A lone tryptophan sits among the helices of Brassica ENY2, a transcription and mRNA export factor, in a binding site that mixes hydrophobic side chains with arginines and lysines. All structures and binding outcomes here came from computation, and none from experiment.

Target sequence: MVLVESGEKENLMELVRDRLVESGWKDEMRIACREHVKKKGRKDVTVDELIRVITPKGRASVPDAVKEELLNRIQKFIQSAAL

Starting binder, a 94-residue minibinder: EEEEEEEEEEEEEELREFLKDLLELMKSAKKEARRVERRRKRRDRRDKDDDGDDGDDLADQVADWLFEAFIYELYFEAVSKAIKLRERRKRKRR

Folding the sequences together gives this model.
């Protein structure tokens, strides 16, 4: 797969990482996890529950601009690699 | 035309491999979290005054794991969408 072999996958994943940090998504997820642990109680919360509760919130919180920028970069790379 | 369908099949196989890798990561994270929970229970019996950070360490570990998992999810969803859009453009051109 050209994306993996060229190292572009790693560049694109770093882009996503930077954009999620810049948008406050990572901080928002940390806050959401901490609040759930506080509300449920440290003794009662499990990793499985945190994942189950926070995953939908994280998915809904991803900014559309990040998804669009990533899509644009992949489309440009695929077009360039095909030429 | 047969090459285009092979590309779609390879993309779906990569998505399945991505989901498989994500499931393995989730299993590994669960095993590690159980080890962390046991170690923290042992420390809690020693240091009963430390009640502010125990839950935060678990929450931060899960949040960091979710952060990495979401990066993979977003990447593969964007790749899948880009390939679909390229295929649609090929059909439009003839």

The binder's second helix made most of the initial contacts, with its Phe67 and Phe70 against the target's Trp25. Its first helix touched the target's Met1, Val47 and Asp48. Every mutation was made on the binder, in the running best, which began as this starting design.

## Mutant 1

When W65H/F67Q/Y72K was introduced, predicted binding declined. The binder's Trp65 had rested on target Ile51, Phe67 on the patch around target Trp25, and Tyr72 on target Met13. Replacing all three with polar residues left no reliable pose, so the new contacts could not be read.

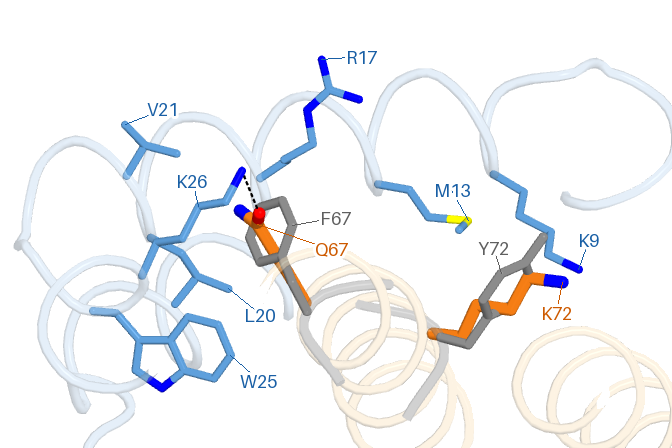
F67Q and Y72K near target Met13, Arg17 and Trp25, with old side chains gray, new ones orange and target residues blue. The close-ups each come from a single predicted structure, whose polar contacts are dashed; the description keeps to bonds found in a majority of the models.

## Mutant 2

In the F67Y/E68M/R89L variant, modelled recognition of the target was intact. The binder's Tyr67 kept the phenylalanine's packing and added a hydrogen bond to the backbone of target Arg17, while E68M removed a salt bridge to that arginine. The two may have offset each other. Binder Leu89 made no lasting contact.

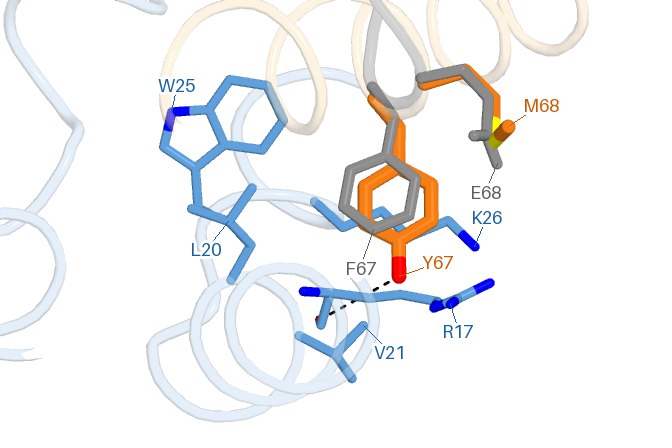
F67Y and E68M with target Arg17, Val21 and Trp25.

## Mutant 3

For variant R40Y/L66I/A69V, predicted affinity increased, and it became the running best. Where binder Arg40 had found no stable partner, tyrosine lay against target Arg42 and Val45, with a backbone hydrogen bond to Arg42. An uncharged ring plausibly suited this basic loop better. The binder's Glu37 also engaged target Thr46 and Val47. Binder Ile66 stayed on target Ile54, and Val69 stayed out of contact.

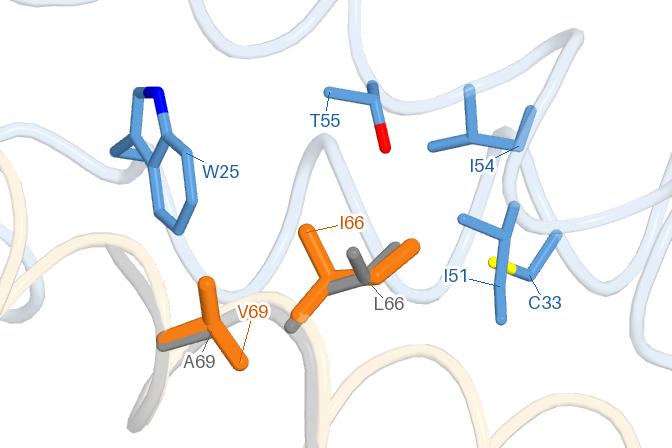
L66I and A69V near target Ile51, Ile54 and Thr55.

## Mutant 4

The Y40T/A82G/R89E variant was predicted to bind about as well as the running best. Binder Thr40 retained only packing on target Arg42, Gly82 lost the alanine's contact with target Ile74, and Glu89 had no steady partner. These losses did not explain the unchanged outcome.

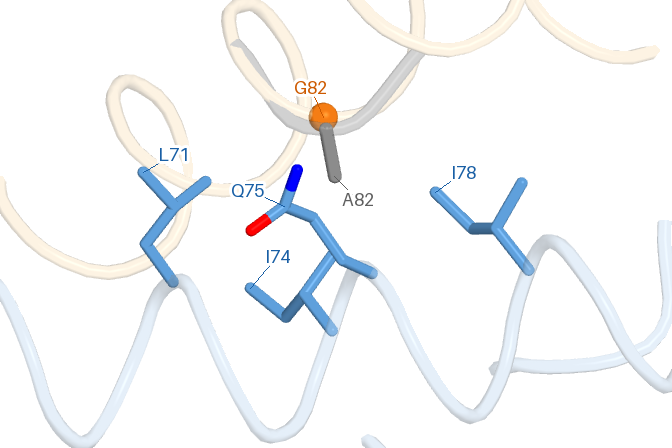
A82G with target Leu71, Ile74, Gln75 and Ile78.

## Mutant 5

The D21N/F70L substitutions were neutral for computed affinity. Binder Leu70 still reached the target's Trp25, Gly58 and Arg59 but left Thr55 and Val62, suggesting that a ring was dispensable here. D21N removed only a glancing contact with target Lys9.

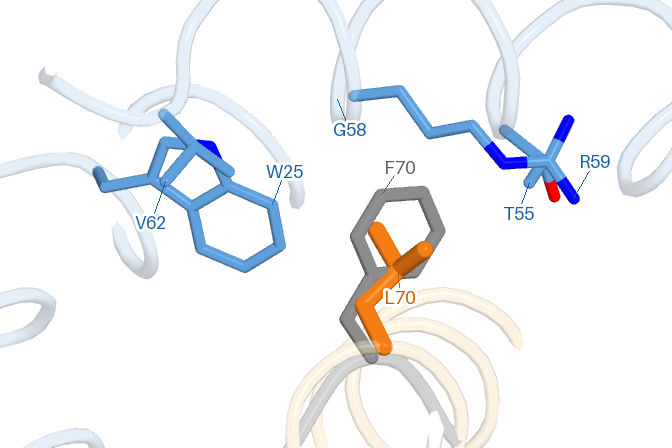
F70L with target Trp25, Gly58 and Arg59.

## Mutant 6

When F18Y/R34H was introduced, predicted binding held steady. Binder Tyr18 loosened the phenylalanine's contact with target Lys9, and His34 gave up the arginine's packing on target Val47 and salt bridge to Asp48. Neither interaction appeared essential.

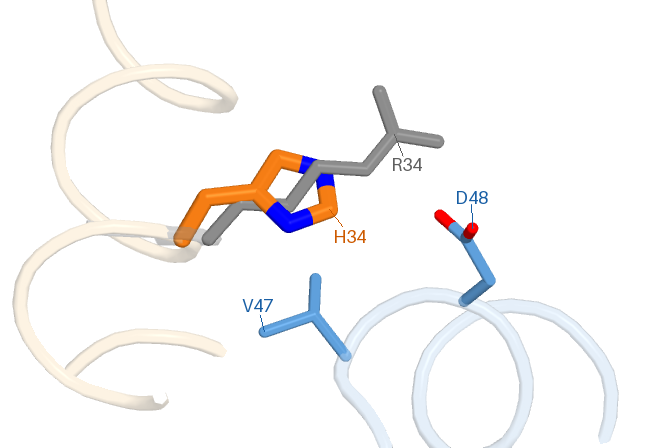
R34H with target Val47 and Asp48.

## Mutant 7

In the F18L/D21E/D54N variant, modelled recognition was preserved. Binder Leu18 still touched target Lys9, and the longer Glu21 formed a salt bridge with it, without net benefit. Binder Asn54, like the aspartate, only brushed target Arg42.

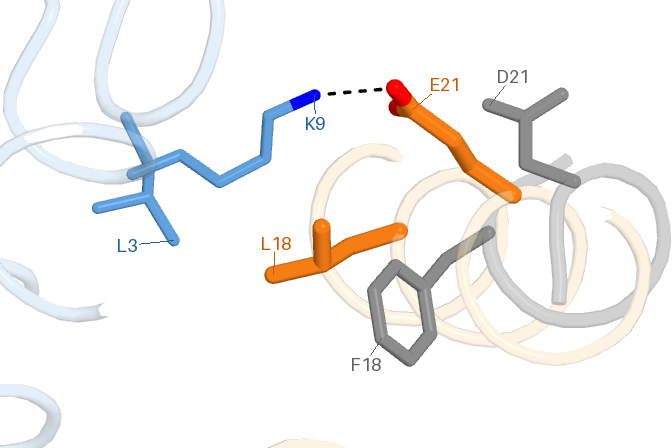
F18L and D21E with target Leu3 and Lys9.

## Mutant 8

For variant L22Y/F67Q, predicted affinity rose, and both mutations were carried forward. Binder Gln67 relinquished the target's Arg17, Leu20 and Val21 but stayed against Trp25 and hydrogen-bonded to Lys26, which also gained a salt bridge from binder Asp64. This polar pairing may have helped, though an indirect effect of binder Tyr22, out of contact like the leucine, remained possible. In hindsight, mutant 1 probably suffered from W65H, Y72K or the combination.

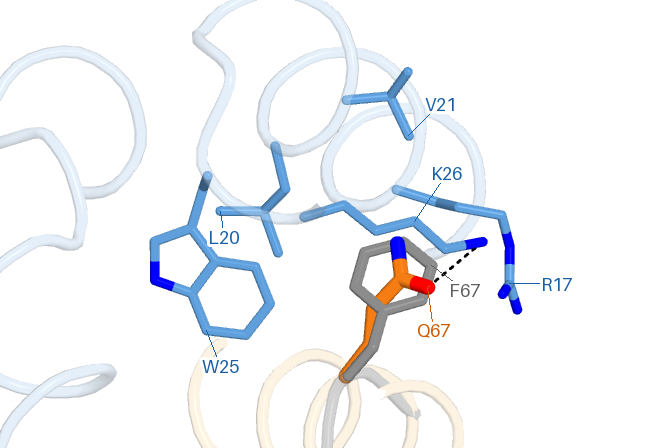
F67Q with target Arg17, Trp25 and Lys26.

## Mutant 9

The Y40F/F70V variant was expected to bind about as avidly as the running best. Binder Phe40 kept the tyrosine's packing on target Val37, Arg42 and Val45 without the backbone hydrogen bond. Binder Val70 gave up the phenylalanine's reach and touched only target Trp25, again suggesting that bulk there was optional.

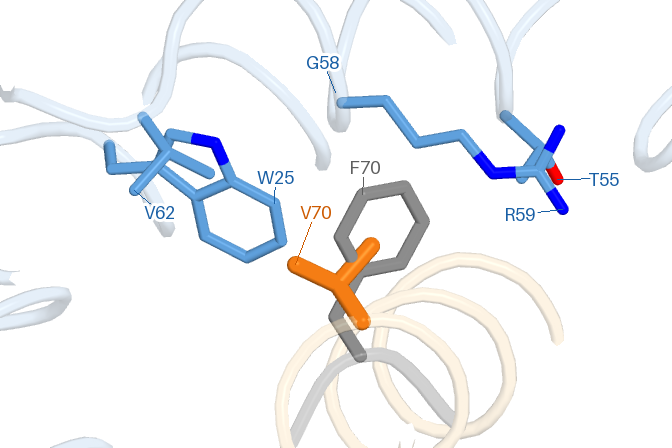
F70V with target Trp25, Thr55 and Arg59.

## Mutant 10

The E7M/R34K/F70V substitutions enhanced predicted affinity and entered the running best. Binder Met7 reached target Ala82, where glutamate had made no stable contact, and binder Glu14 gained hydrogen bonds to the backbone of target Leu3 and Val4. Binder Lys34 preserved the arginine's contacts with target Val47 and Asp48, while Val70 again touched just target Trp25. The new grip on the target's two ends was the likeliest explanation.

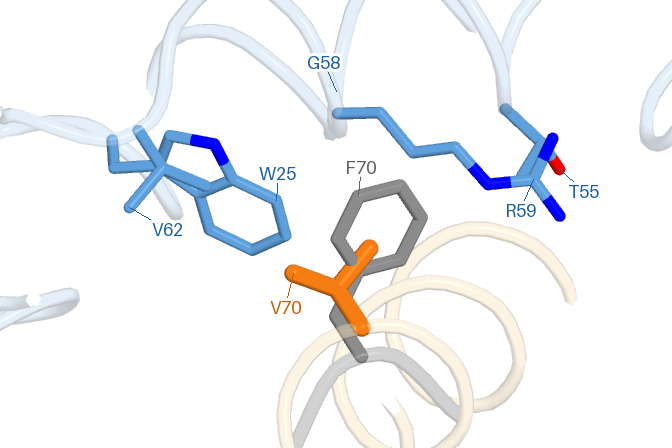
F70V with target Trp25, Gly58 and Val62.

## Mutant 11

When E10V/A59F/R89Y was introduced, predicted binding declined. Binder Val10 gained target Met1, Phe59 spread beyond target Cys33 and Arg34 onto Arg30 and Val37, and Tyr89 found no partner. However, binder Glu14 lost its hydrogen bonds to the target backbone. Either that loss or crowding by the new ring could have outweighed the added packing.

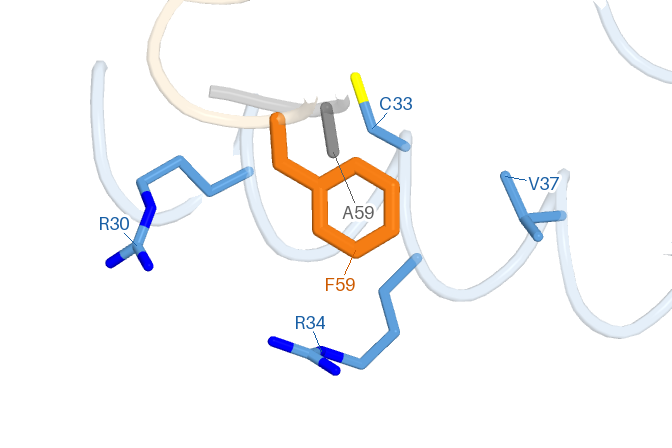
A59F with target Arg30, Cys33, Arg34 and Val37.

## Mutant 12

In the E14L/I71E/A82L variant, modelled recognition was poorer. Binder Leu14 lost the glutamate's hold on the target's N-terminus. Binder Glu71 formed a salt bridge with target Arg17 but left Met13 and Leu20, placing a charge beside hydrophobic surface. Both changes looked costly, and binder Leu82's added contact with target Leu71 did not compensate.

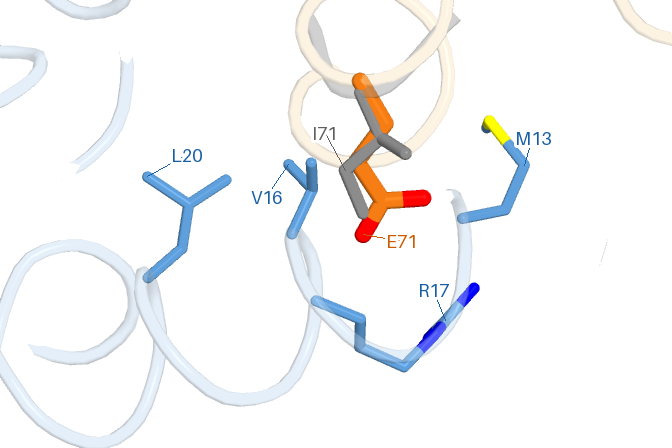
I71E with target Met13, Val16, Arg17 and Leu20.

## Mutant 13

For variant E14I/E73Q, predicted affinity decreased. Binder Ile14 merely grazed target Met1 and, like leucine, had no side-chain acceptor for the target's backbone amides. Binder Gln73 replaced a salt bridge to target Arg59 with a hydrogen bond, although binder Glu77 took over the charge pairing. Losing the glutamate at binder position 14 therefore seemed the more probable cause.

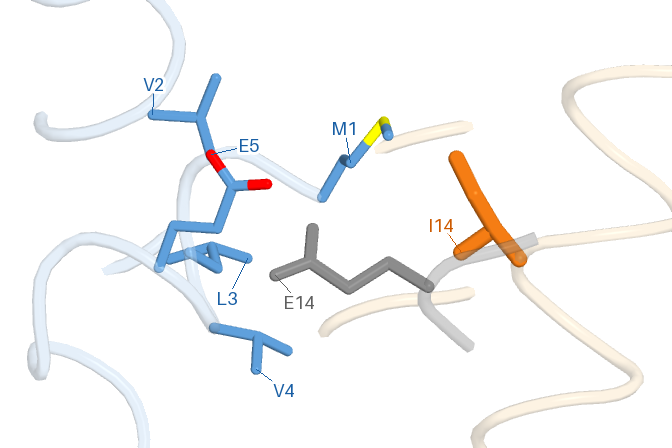
E14I with target Met1, Val2, Leu3 and Val4.

## Mutant 14

The R43A/D51V/D56E variant was predicted to bind about as well as the running best. R43A removed a positive charge beside target Arg42, but D56E broke a salt bridge to target Arg34, perhaps cancelling any relief. Binder position 51 remained out of contact.

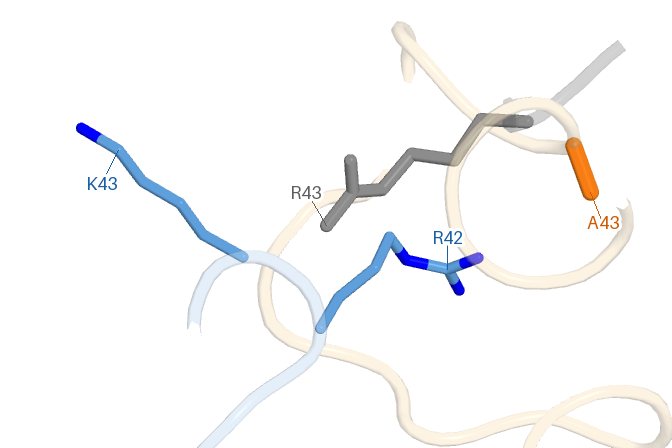
R43A with target Arg42 and Lys43.

## Mutant 15

The E11L/D51V substitutions enhanced computed affinity and were kept. Binder Glu11 had only skimmed target Ile78, whereas leucine nestled against Val2, Leu3 and Ile78, a hydrophobic cluster joining the target's two ends. Binder Met7 also reached target Ala81. Because binder Val51 only brushed target Arg42 and had appeared in the neutral mutant 14, E11L was probably the main contributor.

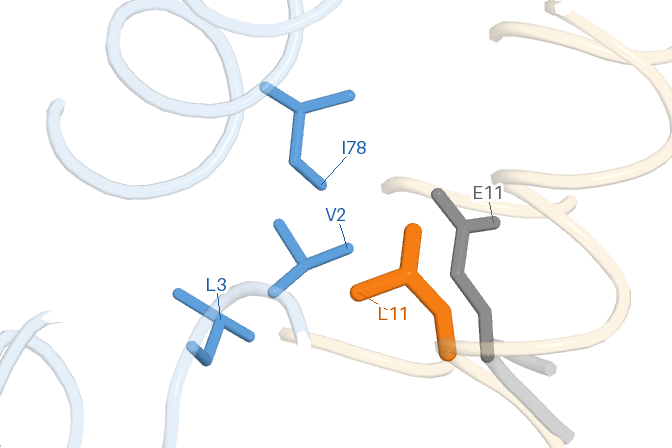
E11L with target Val2, Leu3 and Ile78.

## Mutant 16

When E10I/Y75A was introduced, predicted binding weakened. The binder's Tyr75 had covered target Lys9, Leu12 and Met13, but alanine reached only Met13, presumably leaving a gap. Binder Leu11 also lost target Leu3. Binder Ile10, like the glutamate, hardly met target Val2.

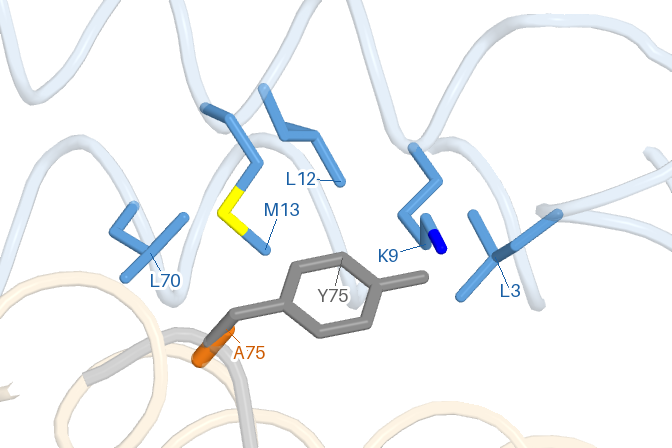
Y75A with target Lys9, Leu12 and Met13.

## Mutant 17

In the E10I/A63V/E73R variant, modelled recognition was intact. Binder Val63 added target Cys33 to its contacts with Met29 and Arg30, while Arg73 turned the salt bridge with target Arg59 into a like-charge contact. Binder Ile10 again only grazed target Val2, and its tolerance here pointed to Y75A as the liability in mutant 16.

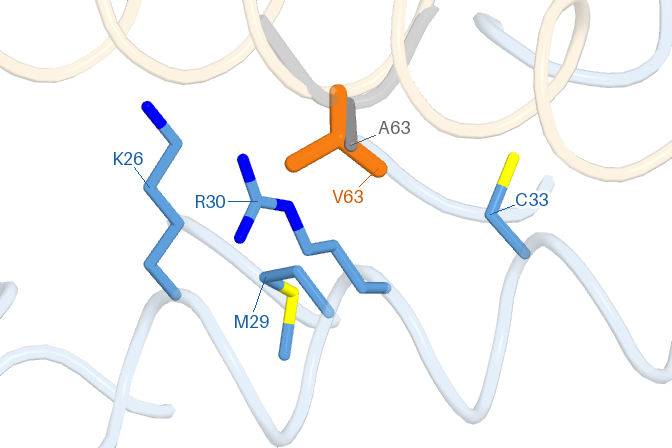
A63V with target Met29, Arg30 and Cys33.

## Mutant 18

For variant E37D/R43L, predicted affinity fell. The binder's Glu37 had lain against target Thr46 and Val47 and hydrogen-bonded to the Val47 backbone. The shorter aspartate paired with target Arg42 instead, and binder Tyr40 lost much of its hold on the region. R43L removed only a marginal contact with target Arg42, making E37D the likelier cause.

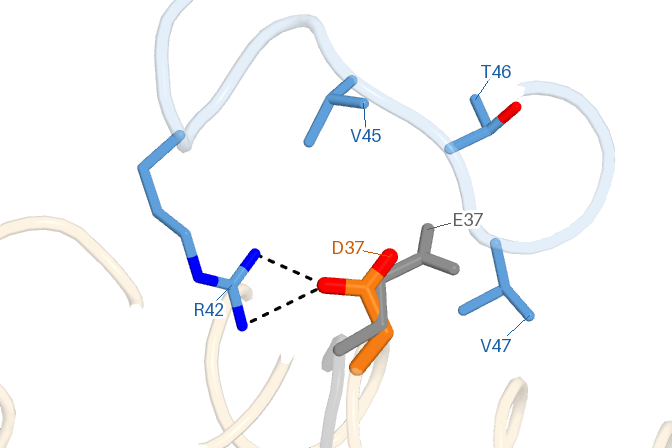
E37D with target Arg42, Val45, Thr46 and Val47.

## Mutant 19

The E37M/L74Y variant was expected to bind less avidly than the running best. Binder Met37 packed against target Val45, Thr46 and Val47 but lacked the backbone hydrogen bond. Binder Tyr74 kept the leucine's contacts with target Val62 and Lys67 and added hydrogen bonds to Lys67 and the Arg59 backbone. Its own effect was unresolved, but both replacements of binder Glu37 had lost the same bond and fared worse.

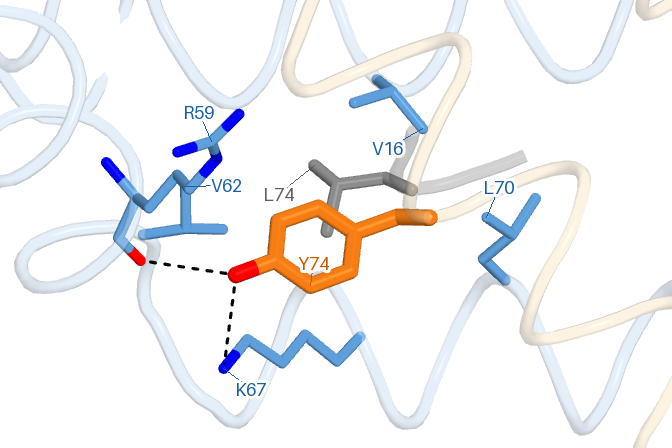
L74Y with target Arg59, Val62 and Lys67.

## The final design

Mutant 15 was the overall best, with a confidently modelled interface and far better predicted binding than the start. It carried E7M/E11L/L22Y/R34K/R40Y/D51V/L66I/F67Q/A69V/F70V.

Final sequence: EEEEEEMEEELEEELREFLKDYLELMKSAKKEAKRVERRYKRRDRRDKDDVGDDGDDLADQVADWIQEVVIYELYFEAVSKAIKLRERRKRKRR

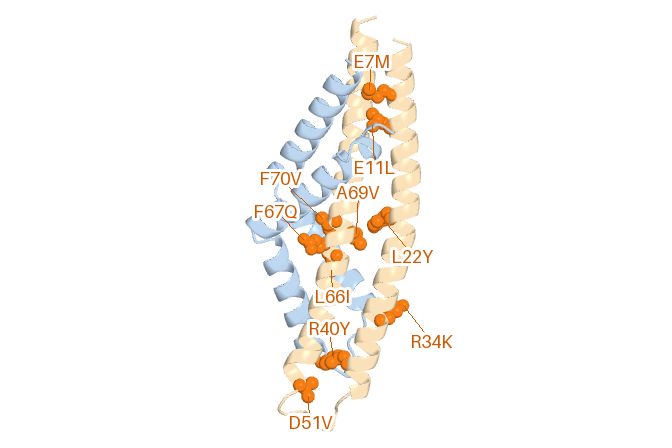
The final complex, with the target pale blue, the binder pale orange and side chains that differ from the start as orange spheres.

## What the predictions favored

On the binder's first helix, the predictions favored hydrophobic Met7 and Leu11 against the target's two ends, and glutamates at positions 14 and 37 that could accept hydrogen bonds from the target backbone. An uncharged residue at binder position 40 suited the target's Arg42 loop, with tyrosine, phenylalanine and threonine performing similarly.

On the second helix, they favored retaining hydrophobic Ile71 and bulky Tyr75 around target Met13. Beside target Trp25, binder Gln67 could pair with target Lys26, and valine sufficed at binder position 70. Several salt bridges, including those from binder positions 34 and 73, appeared expendable.

The changes to avoid, inferred from mutations tested in groups, were replacing binder Glu14 or Glu37 with hydrophobic residues, shortening Glu37, truncating Tyr75, and possibly charging position 71 or enlarging Ala59 to a ring. Making binder Trp65 and Tyr72 polar together was also suspect. Added contacts did not reliably raise predicted affinity, least of all when a glutamate's hold on the target backbone was lost.